Shaping a minibinder against a RelE family toxin

The starting design was a 90-residue minibinder that lay with its first helix along a helical face of its target, a RelE family toxin from Bacteroidota, while its second helix met one end of that face. All structures and effects were computed, by comparing predicted complexes, and none was measured.

Target: MKVKWAHKAKIDYVDTLSYWKDRNGSTLYPQKIDTAVLKLEKEIAANPYFLAKYNNNLNLYRRSLMRGKYYLYYHIDEYNGVITIARFRSARQIPL

Starting binder: MLNFFFYSRRSIERFLFFLKVFVQFFERFGDFDDDDFATILKQLKNFADNTSGKEKDALRFLYDQFEKARYGSPEERKEIIKKISDFLKQ

This is the structural model for those sequences.
């Protein structure tokens, strides 16, 4: 299936990478996050329901990355063959 | 985090990194929506209006390029985003 990112998810992600780059003075950890996100995105595109948890209140699927440090929330539109990443969240943030 | 009220050199550097990551999204995922462009242009205008010298010139250049990309054809957009990416790697 095709994967795209909603505007809010892009902001979530860019804010997270920017935070860690600024805090650490290095792109090493941002690159680690980016590598994990790219891998998970490919897995979701190939098998969107596998290992996903569904949140009934949000109507979004959720998968974790980096041993549970971050979550991708996404919507599956089977009719159009499109998965939309709706949010990117740190596990330390208040649950959605 | 999109509202940068400080216009120091550190704030500009932080914003340019933010912009570089945003451009990587286009290169990796193939498109921006109109809200992406609106967000970027608003921040570029805010920084350019409150900066001087060569930094202001660079921010105005980026503003002009993102504005052209927003309203350009798919091919024009690809070319402009590549130009922006190369500029940000300096």
């Amino acid at each position: 299936m095709k994967v795209k990112w909603a505007h809010k998810a892009k902001i979530d992600y860019v804010d997270t990478l920017s935070y860690w780059k600024d805090r650490n003075g290095s792109t090493l950890y941002p690159q680690k996050i980016d590598t994990a996100v790219l891998k998970l995105e490919k897995e979701i595109a190939a098998n969107p329901y596998f290992l996903a948890k569904y949140n009934n209140n949000l109507n979004l699927y959720r998968r974790s990355l980096m041993r549970g440090k971050y979550y991708l929330y996404y919507h599956i539109d089977e009719y159009n063959g499109v998965i939309t990443i709706a949010r990117f969240r740190s596990a330390r943030q208040i649950p959605l | 985090m999109l509202n940068f009220f400080f216009y120091s050199r550190r704030s500009i550097e932080r914003f340019l990194f933010f912009l570089k990551v945003f451009v990587q999204f286009f290169e990796r995922f193939g498109d921006f929506d109109d809200d992406d462009f609106a967000t970027i242009l608003k921040q570029l205008k805010n920084f350019a209006d409150n900066t001087s010298g060569k930094e202001k010139d660079a921010l105005r250049f980026l503003y002009d390029q993102f504005e052209k990309a927003r309203y350009g054809s798919p091919e024009e957009r690809k070319e402009i985003i590549k130009k922006i990416s190369d500029f940000l790697k300096q």

On the binder's first helix, F17, F18, V21, F22, F25 and F29 covered a stretch of the target that included W5, I11, Y13 and V14. Binder R10 and R14 formed salt bridges with target D22, and binder R28 did so with target D34 and E41. From the second helix, D35, D36 and T39 gathered around target H7. Each variant was made from the best design so far, called the template, and compared with it.

The first variant combined R14L and F32Y. Binder R14 had been paired with target D22, while F32, in a loop, only grazed target K10. The predicted effect was strongly negative, and the binder could no longer be placed with confidence. Leucine cannot form a salt bridge, which offered one explanation, but the tyrosine may also have contributed.

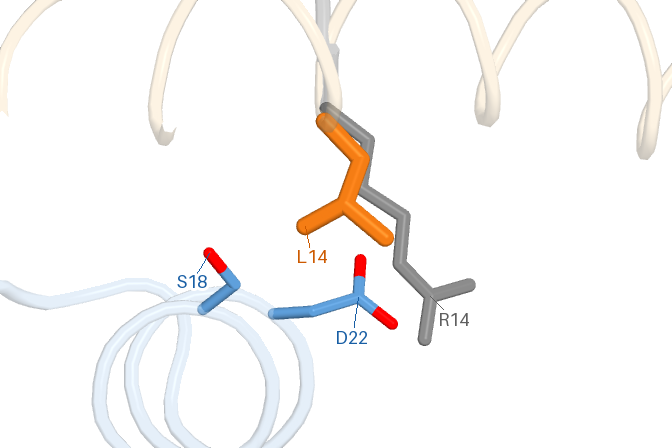
R14L near target S18 and D22, with the variant laid onto the earlier design's pose, the old side chain in gray, the new one in orange and target residues in blue. In every panel, a dashed line is a polar contact in that particular model; the description keeps to bonds found in a majority of the models.

D33L changed a binder loop aspartate that brushed target H7 and K10. This had a large negative predicted effect and left no reliable binding position. So faint a contact hardly explained the result, though aspartate may have supported the loop's shape or complemented the nearby positive charge.

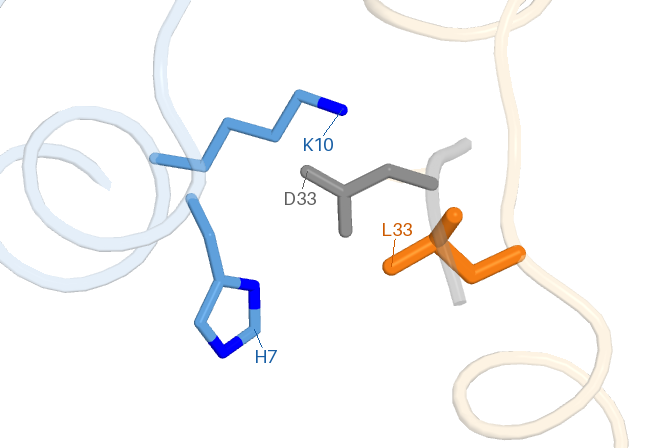
D33L beside target H7 and K10.

F32W enlarged the loop ring that lay at the fringe of target K10. The predicted effect was neutral, and the template stayed. Tryptophan touched the lysine just as lightly, so its extra surface apparently went unused.

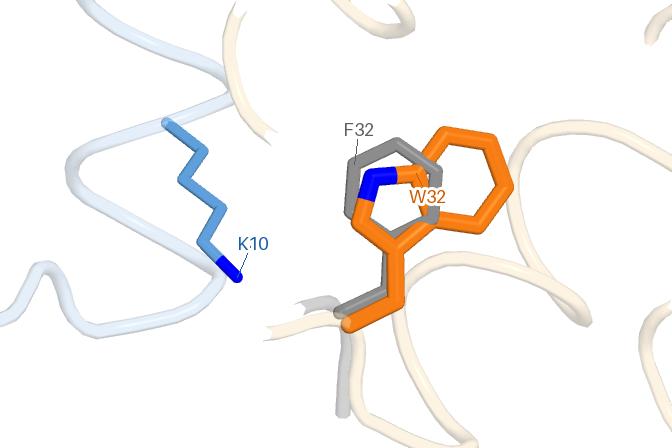
F32W beside target K10.

R10A and D33Q came together, replacing a binder arginine paired with target D22 and the aspartate near target H7 and K10. Their predicted effect was negative. Alanine had no stable contact, and glutamine merely skimmed target W5, H7 and K10. Either the lost salt bridge or the altered loop could have been responsible.

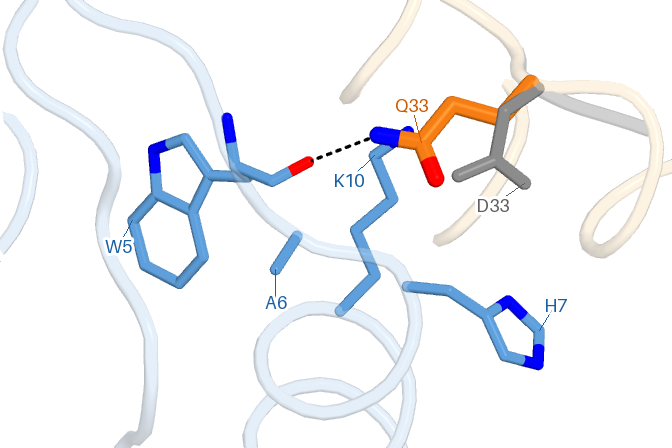
D33Q with target W5, A6, H7 and K10.

F4Y and F17Y each added a hydroxyl to a ring. Binder F4 had no lasting contact with the target, whereas F17 rested against target S18, K21 and T27. The predicted effect was strongly positive, and this variant became the template. Y4 stayed out of contact, while Y17 kept the old partners and added target L17. Tyrosine plausibly suited this partly polar patch, offering a flat face with a polar tip, although the two mutations were never separated.

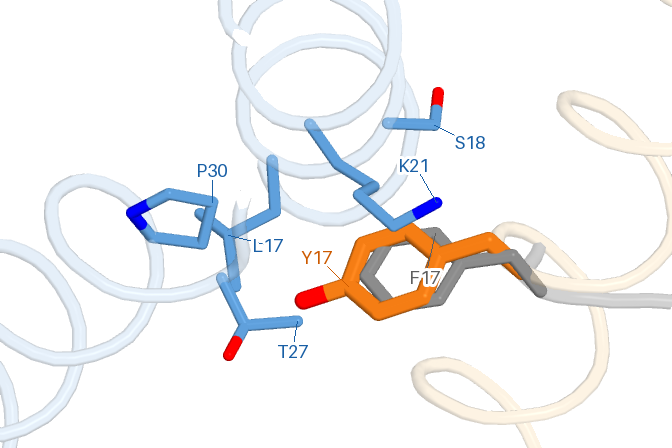
F17Y among target L17, S18, K21, T27 and P30.

Y17W altered the binder tyrosine now spanning target L17, S18, K21 and T27. A large negative effect was predicted. Tryptophan no longer reached target T27, and binder V21 lost touch with target L17. The broader ring probably fitted less well and shifted the neighbouring packing.

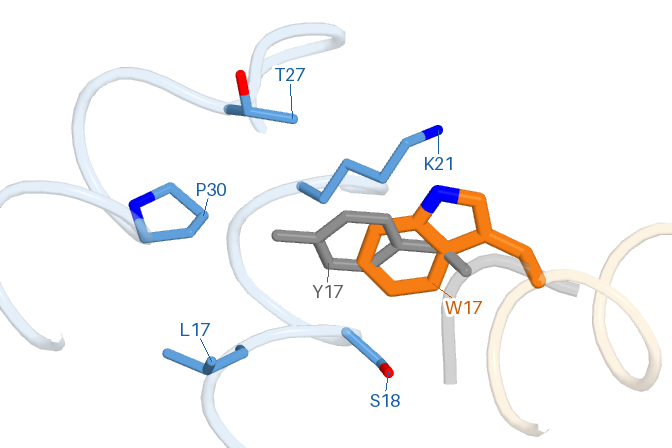
Y17W among target L17, S18, K21, T27 and P30.

R14L was next paired with F25H. In the template, binder R14 lay against target Y19 and D22, and F25 against target W5, K10 and Y13. The pair's predicted effect was negative. Leucine touched target S18 and D22, while histidine retained only target Y13. Placing a nonpolar group by an acid and a smaller, polar ring in an aromatic patch could each have carried a cost.

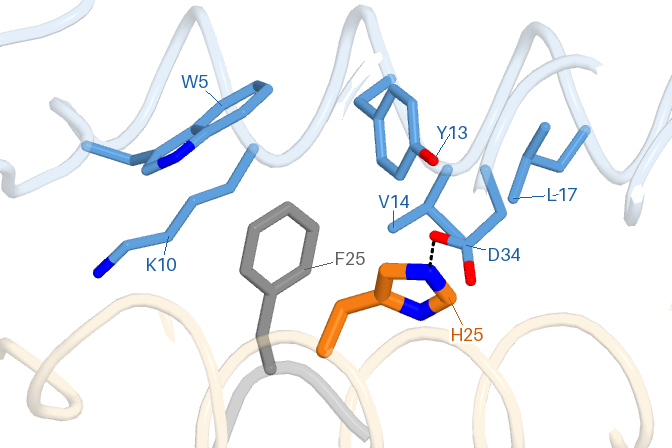
F25H with target W5, K10, Y13, V14, L17 and D34.

V21I added one carbon to the binder valine seated against target V14 and L17. Here the predicted effect was negative. Isoleucine kept both partners, but binder R14 lost its contact with target Y19. Space may have been tight enough that even this small addition displaced the helix.

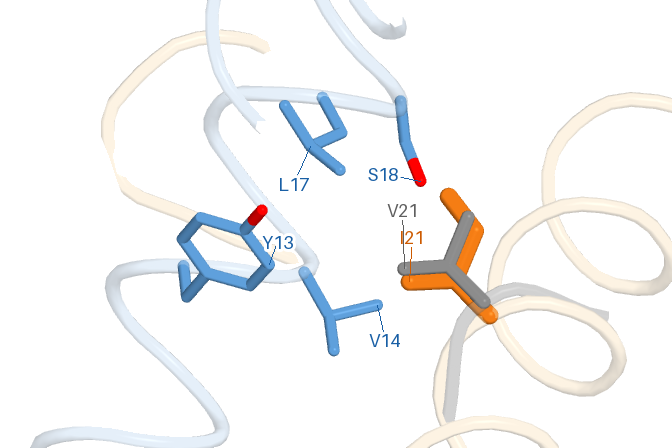
V21I with target Y13, V14, L17 and S18.

F18Y and F25L changed the binder ring on target V14 and the one on target W5, K10 and Y13. Together they had a negative predicted effect. Tyrosine additionally reached target S18, and binder V21 picked up target Y13, but leucine fell short of target W5. As with histidine at position 25, the loss of W5 was a possible cause, though both variants carried a second mutation.

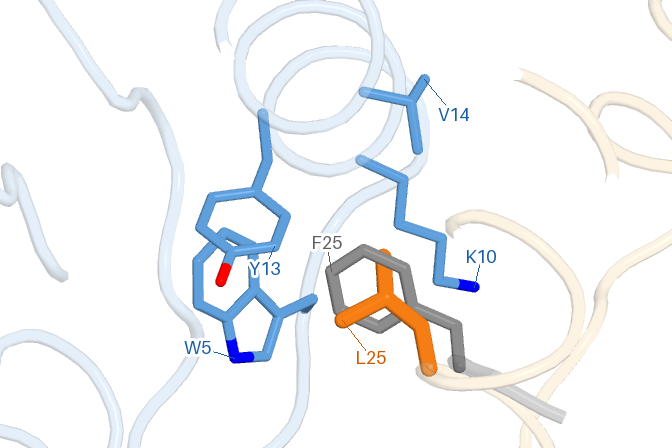
F25L with target W5, K10, Y13 and V14.

I12V shortened a residue of the binder's first helix that had no persistent target contact. The predicted effect was negligible, and the mutation was not kept. Valine also stayed clear of the target, as expected for a position outside the interface, and a new contact between binder V21 and target Y13 brought no evident benefit.

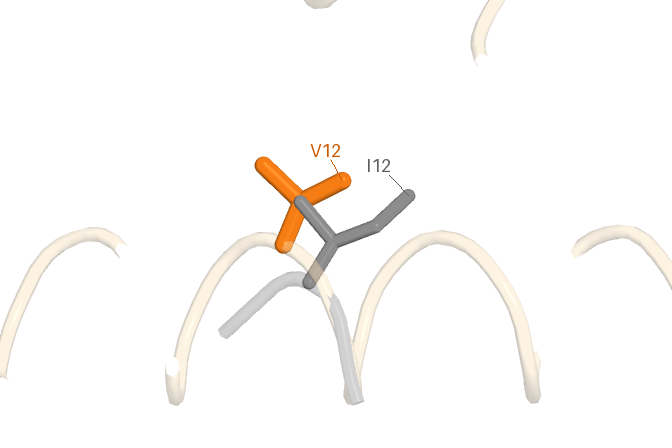
I12V, with no target residue close enough to be drawn.

R14Q and T39I replaced the binder arginine against target Y19 and D22 and the threonine hydrogen-bonded to target H7. The predicted effect proved strongly negative. Glutamine formed a hydrogen bond to target D22 but did not contact Y19, and isoleucine touched H7 without bonding to it. The missing charge, the missing hydroxyl or both may have weakened the modelled interface.

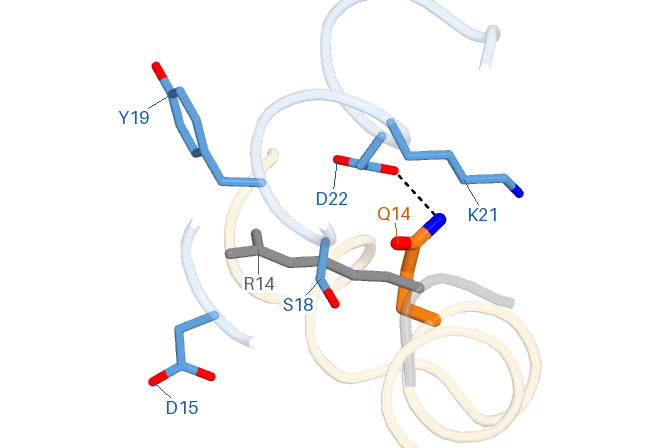
R14Q with target D15, S18, Y19, K21 and D22.

V21M put a longer, flexible side chain where binder valine met target V14 and L17. Its predicted effect was large and negative. Methionine retained only target V14, and binder Y17 came away from target T27. Like isoleucine, it disturbed a contact elsewhere on the helix, suggesting that this site had little room beyond a valine.

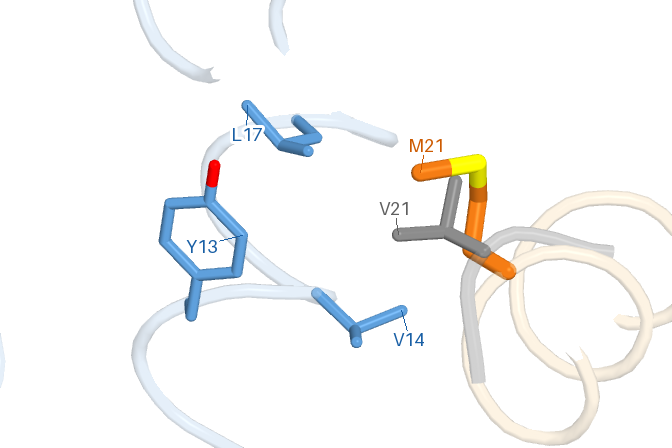
V21M with target Y13, V14 and L17.

F18M exchanged the binder ring on target V14 for an unbranched chain. The predicted effect was positive, and the template now carried M18. Methionine touched target V14, D15 and S18, while binder R14 gained a hydrogen bond to target S18 and binder V21 reached target Y13. A flexible chain probably followed the target helix more closely than a rigid ring and let its neighbours settle.

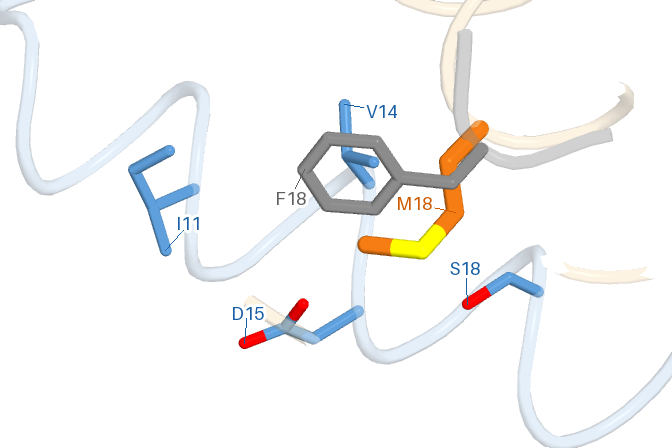
F18M with target I11, V14, D15 and S18.

F25W enlarged the binder ring lying against target W5, K10 and Y13. The prediction showed a strongly negative effect. Tryptophan kept all those partners, and binder D31 even gained a backbone hydrogen bond to target K10. The contacts therefore did not explain the result, although the larger ring may have been crowded.

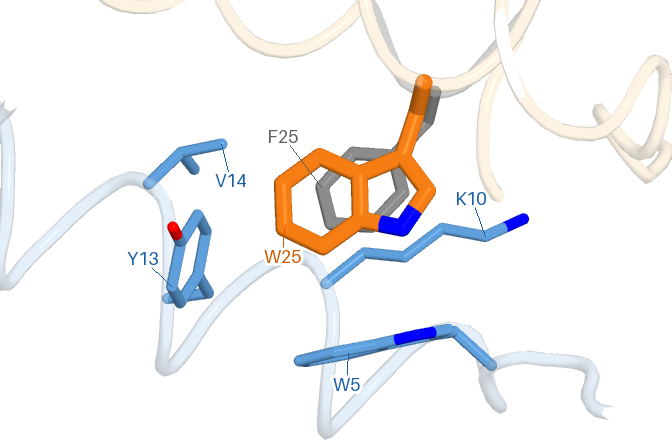
F25W with target W5, K10, Y13 and V14.

R28Q and D36E were tried together. Binder R28 leaned on target L38, while D36 made a hydrogen bond to target H7 and a salt bridge to target K10. The predicted effect was sharply negative, with no dependable placement of the binder. Glutamate kept the charge but may have been too long for those bonds, and glutamine removed a positive charge near target E41. Their shares could not be told apart.

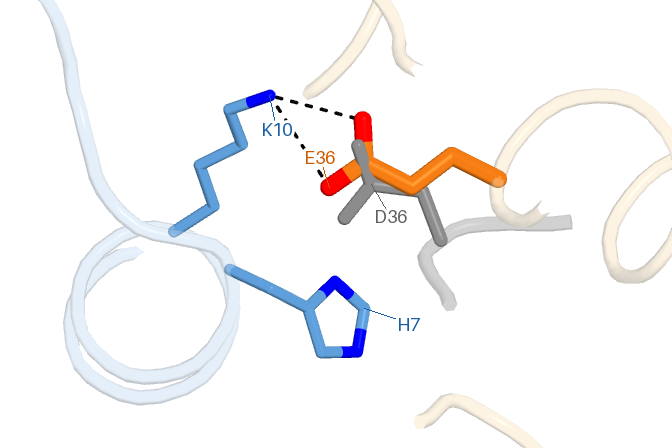
D36E beside target H7 and K10.

Q24K added a positive charge at a position on the binder's first helix that had no sustained target contact. A positive effect was predicted, and K24 entered the template. Lysine made no steady contact either, so the reason was unclear. Longer-range electrostatics or an influence on the binder's own helix were possibilities.

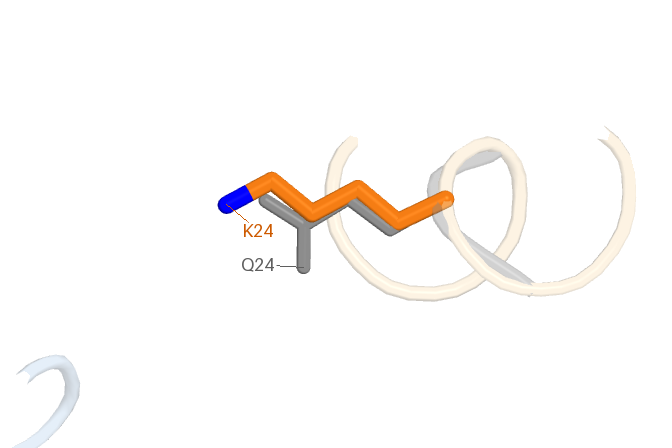
Q24K, with no target residue close enough to be drawn.

R14D and D36A altered both ends of the interface. Binder R14 was hydrogen-bonded to target S18 and lay against Y19 and D22, while D36 bonded to target H7 and K10. The predicted effect was strongly negative, and the binder's position became uncertain. An aspartate near target D22 would be expected to repel it, and alanine could make neither of D36's polar bonds, so either change could have done harm.

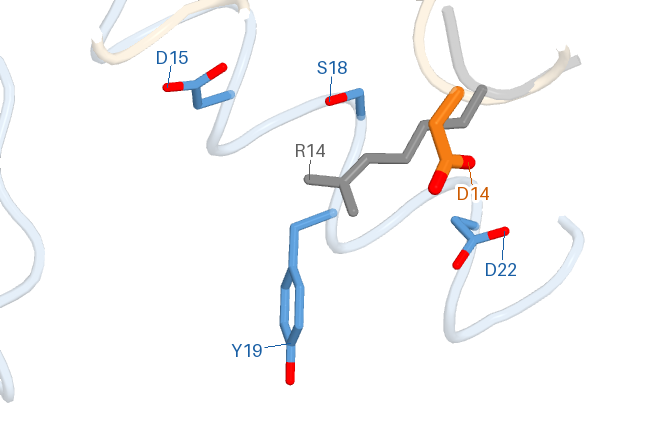
R14D near target D15, S18, Y19 and D22, with the variant laid onto the earlier design's pose.

R14I and R28K replaced the binder arginine at target S18, Y19 and D22 and the one that touched target L38 and paired with E41. This combination had a large negative predicted effect. Isoleucine met target K21 and D22 but lost Y19 and the hydrogen bond to S18. Lysine preserved the salt bridge but left L38. Arginine's combination of length and a broad polar tip may have mattered at either site.

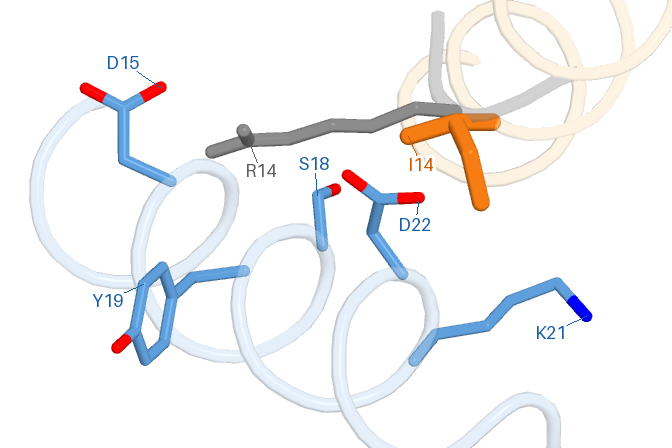
R14I with target D15, S18, Y19, K21 and D22.

The best design overall carried F4Y, F17Y, F18M and Q24K. Their combined predicted effect relative to the start was strongly positive, and the interface was modelled with confidence.

Final binder: MLNYFFYSRRSIERFLYMLKVFVKFFERFGDFDDDDFATILKQLKNFADNTSGKEKDALRFLYDQFEKARYGSPEERKEIIKKISDFLKQ

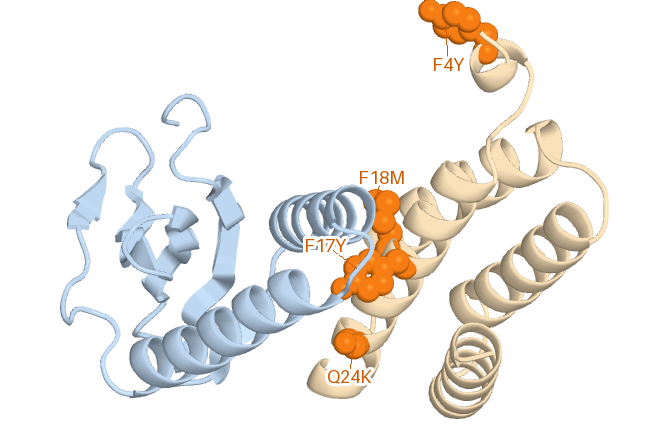
The whole final complex, with the target in pale blue, the binder in pale orange and the side chains that differ from the start as orange spheres.

The predictions favored a closely fitted, largely nonpolar centre on the binder's first helix. That meant a compact valine at 21 against target Y13, V14 and L17, a flexible methionine at 18 against target V14 and S18, and phenylalanine at 25 against target W5, K10 and Y13. Binder F22 and F29 completed this surface but were never varied. At binder position 17, facing target L17, S18, K21 and T27, they favored tyrosine over tryptophan, and probably over phenylalanine. Lysine was preferred to glutamine at 24, outside the direct interface.

Around that centre, the predictions favored keeping binder R10 and R14 by target D22, R28 by target L38 and E41, D36 by target H7 and K10, and T39 by target H7. These residues were only changed in paired mutations, so their individual importance remained uncertain. The clearest things to avoid were extra bulk at binder positions 17, 21 and 25, where tryptophan or a side chain larger than valine fared worse, and leucine in place of the loop's D33.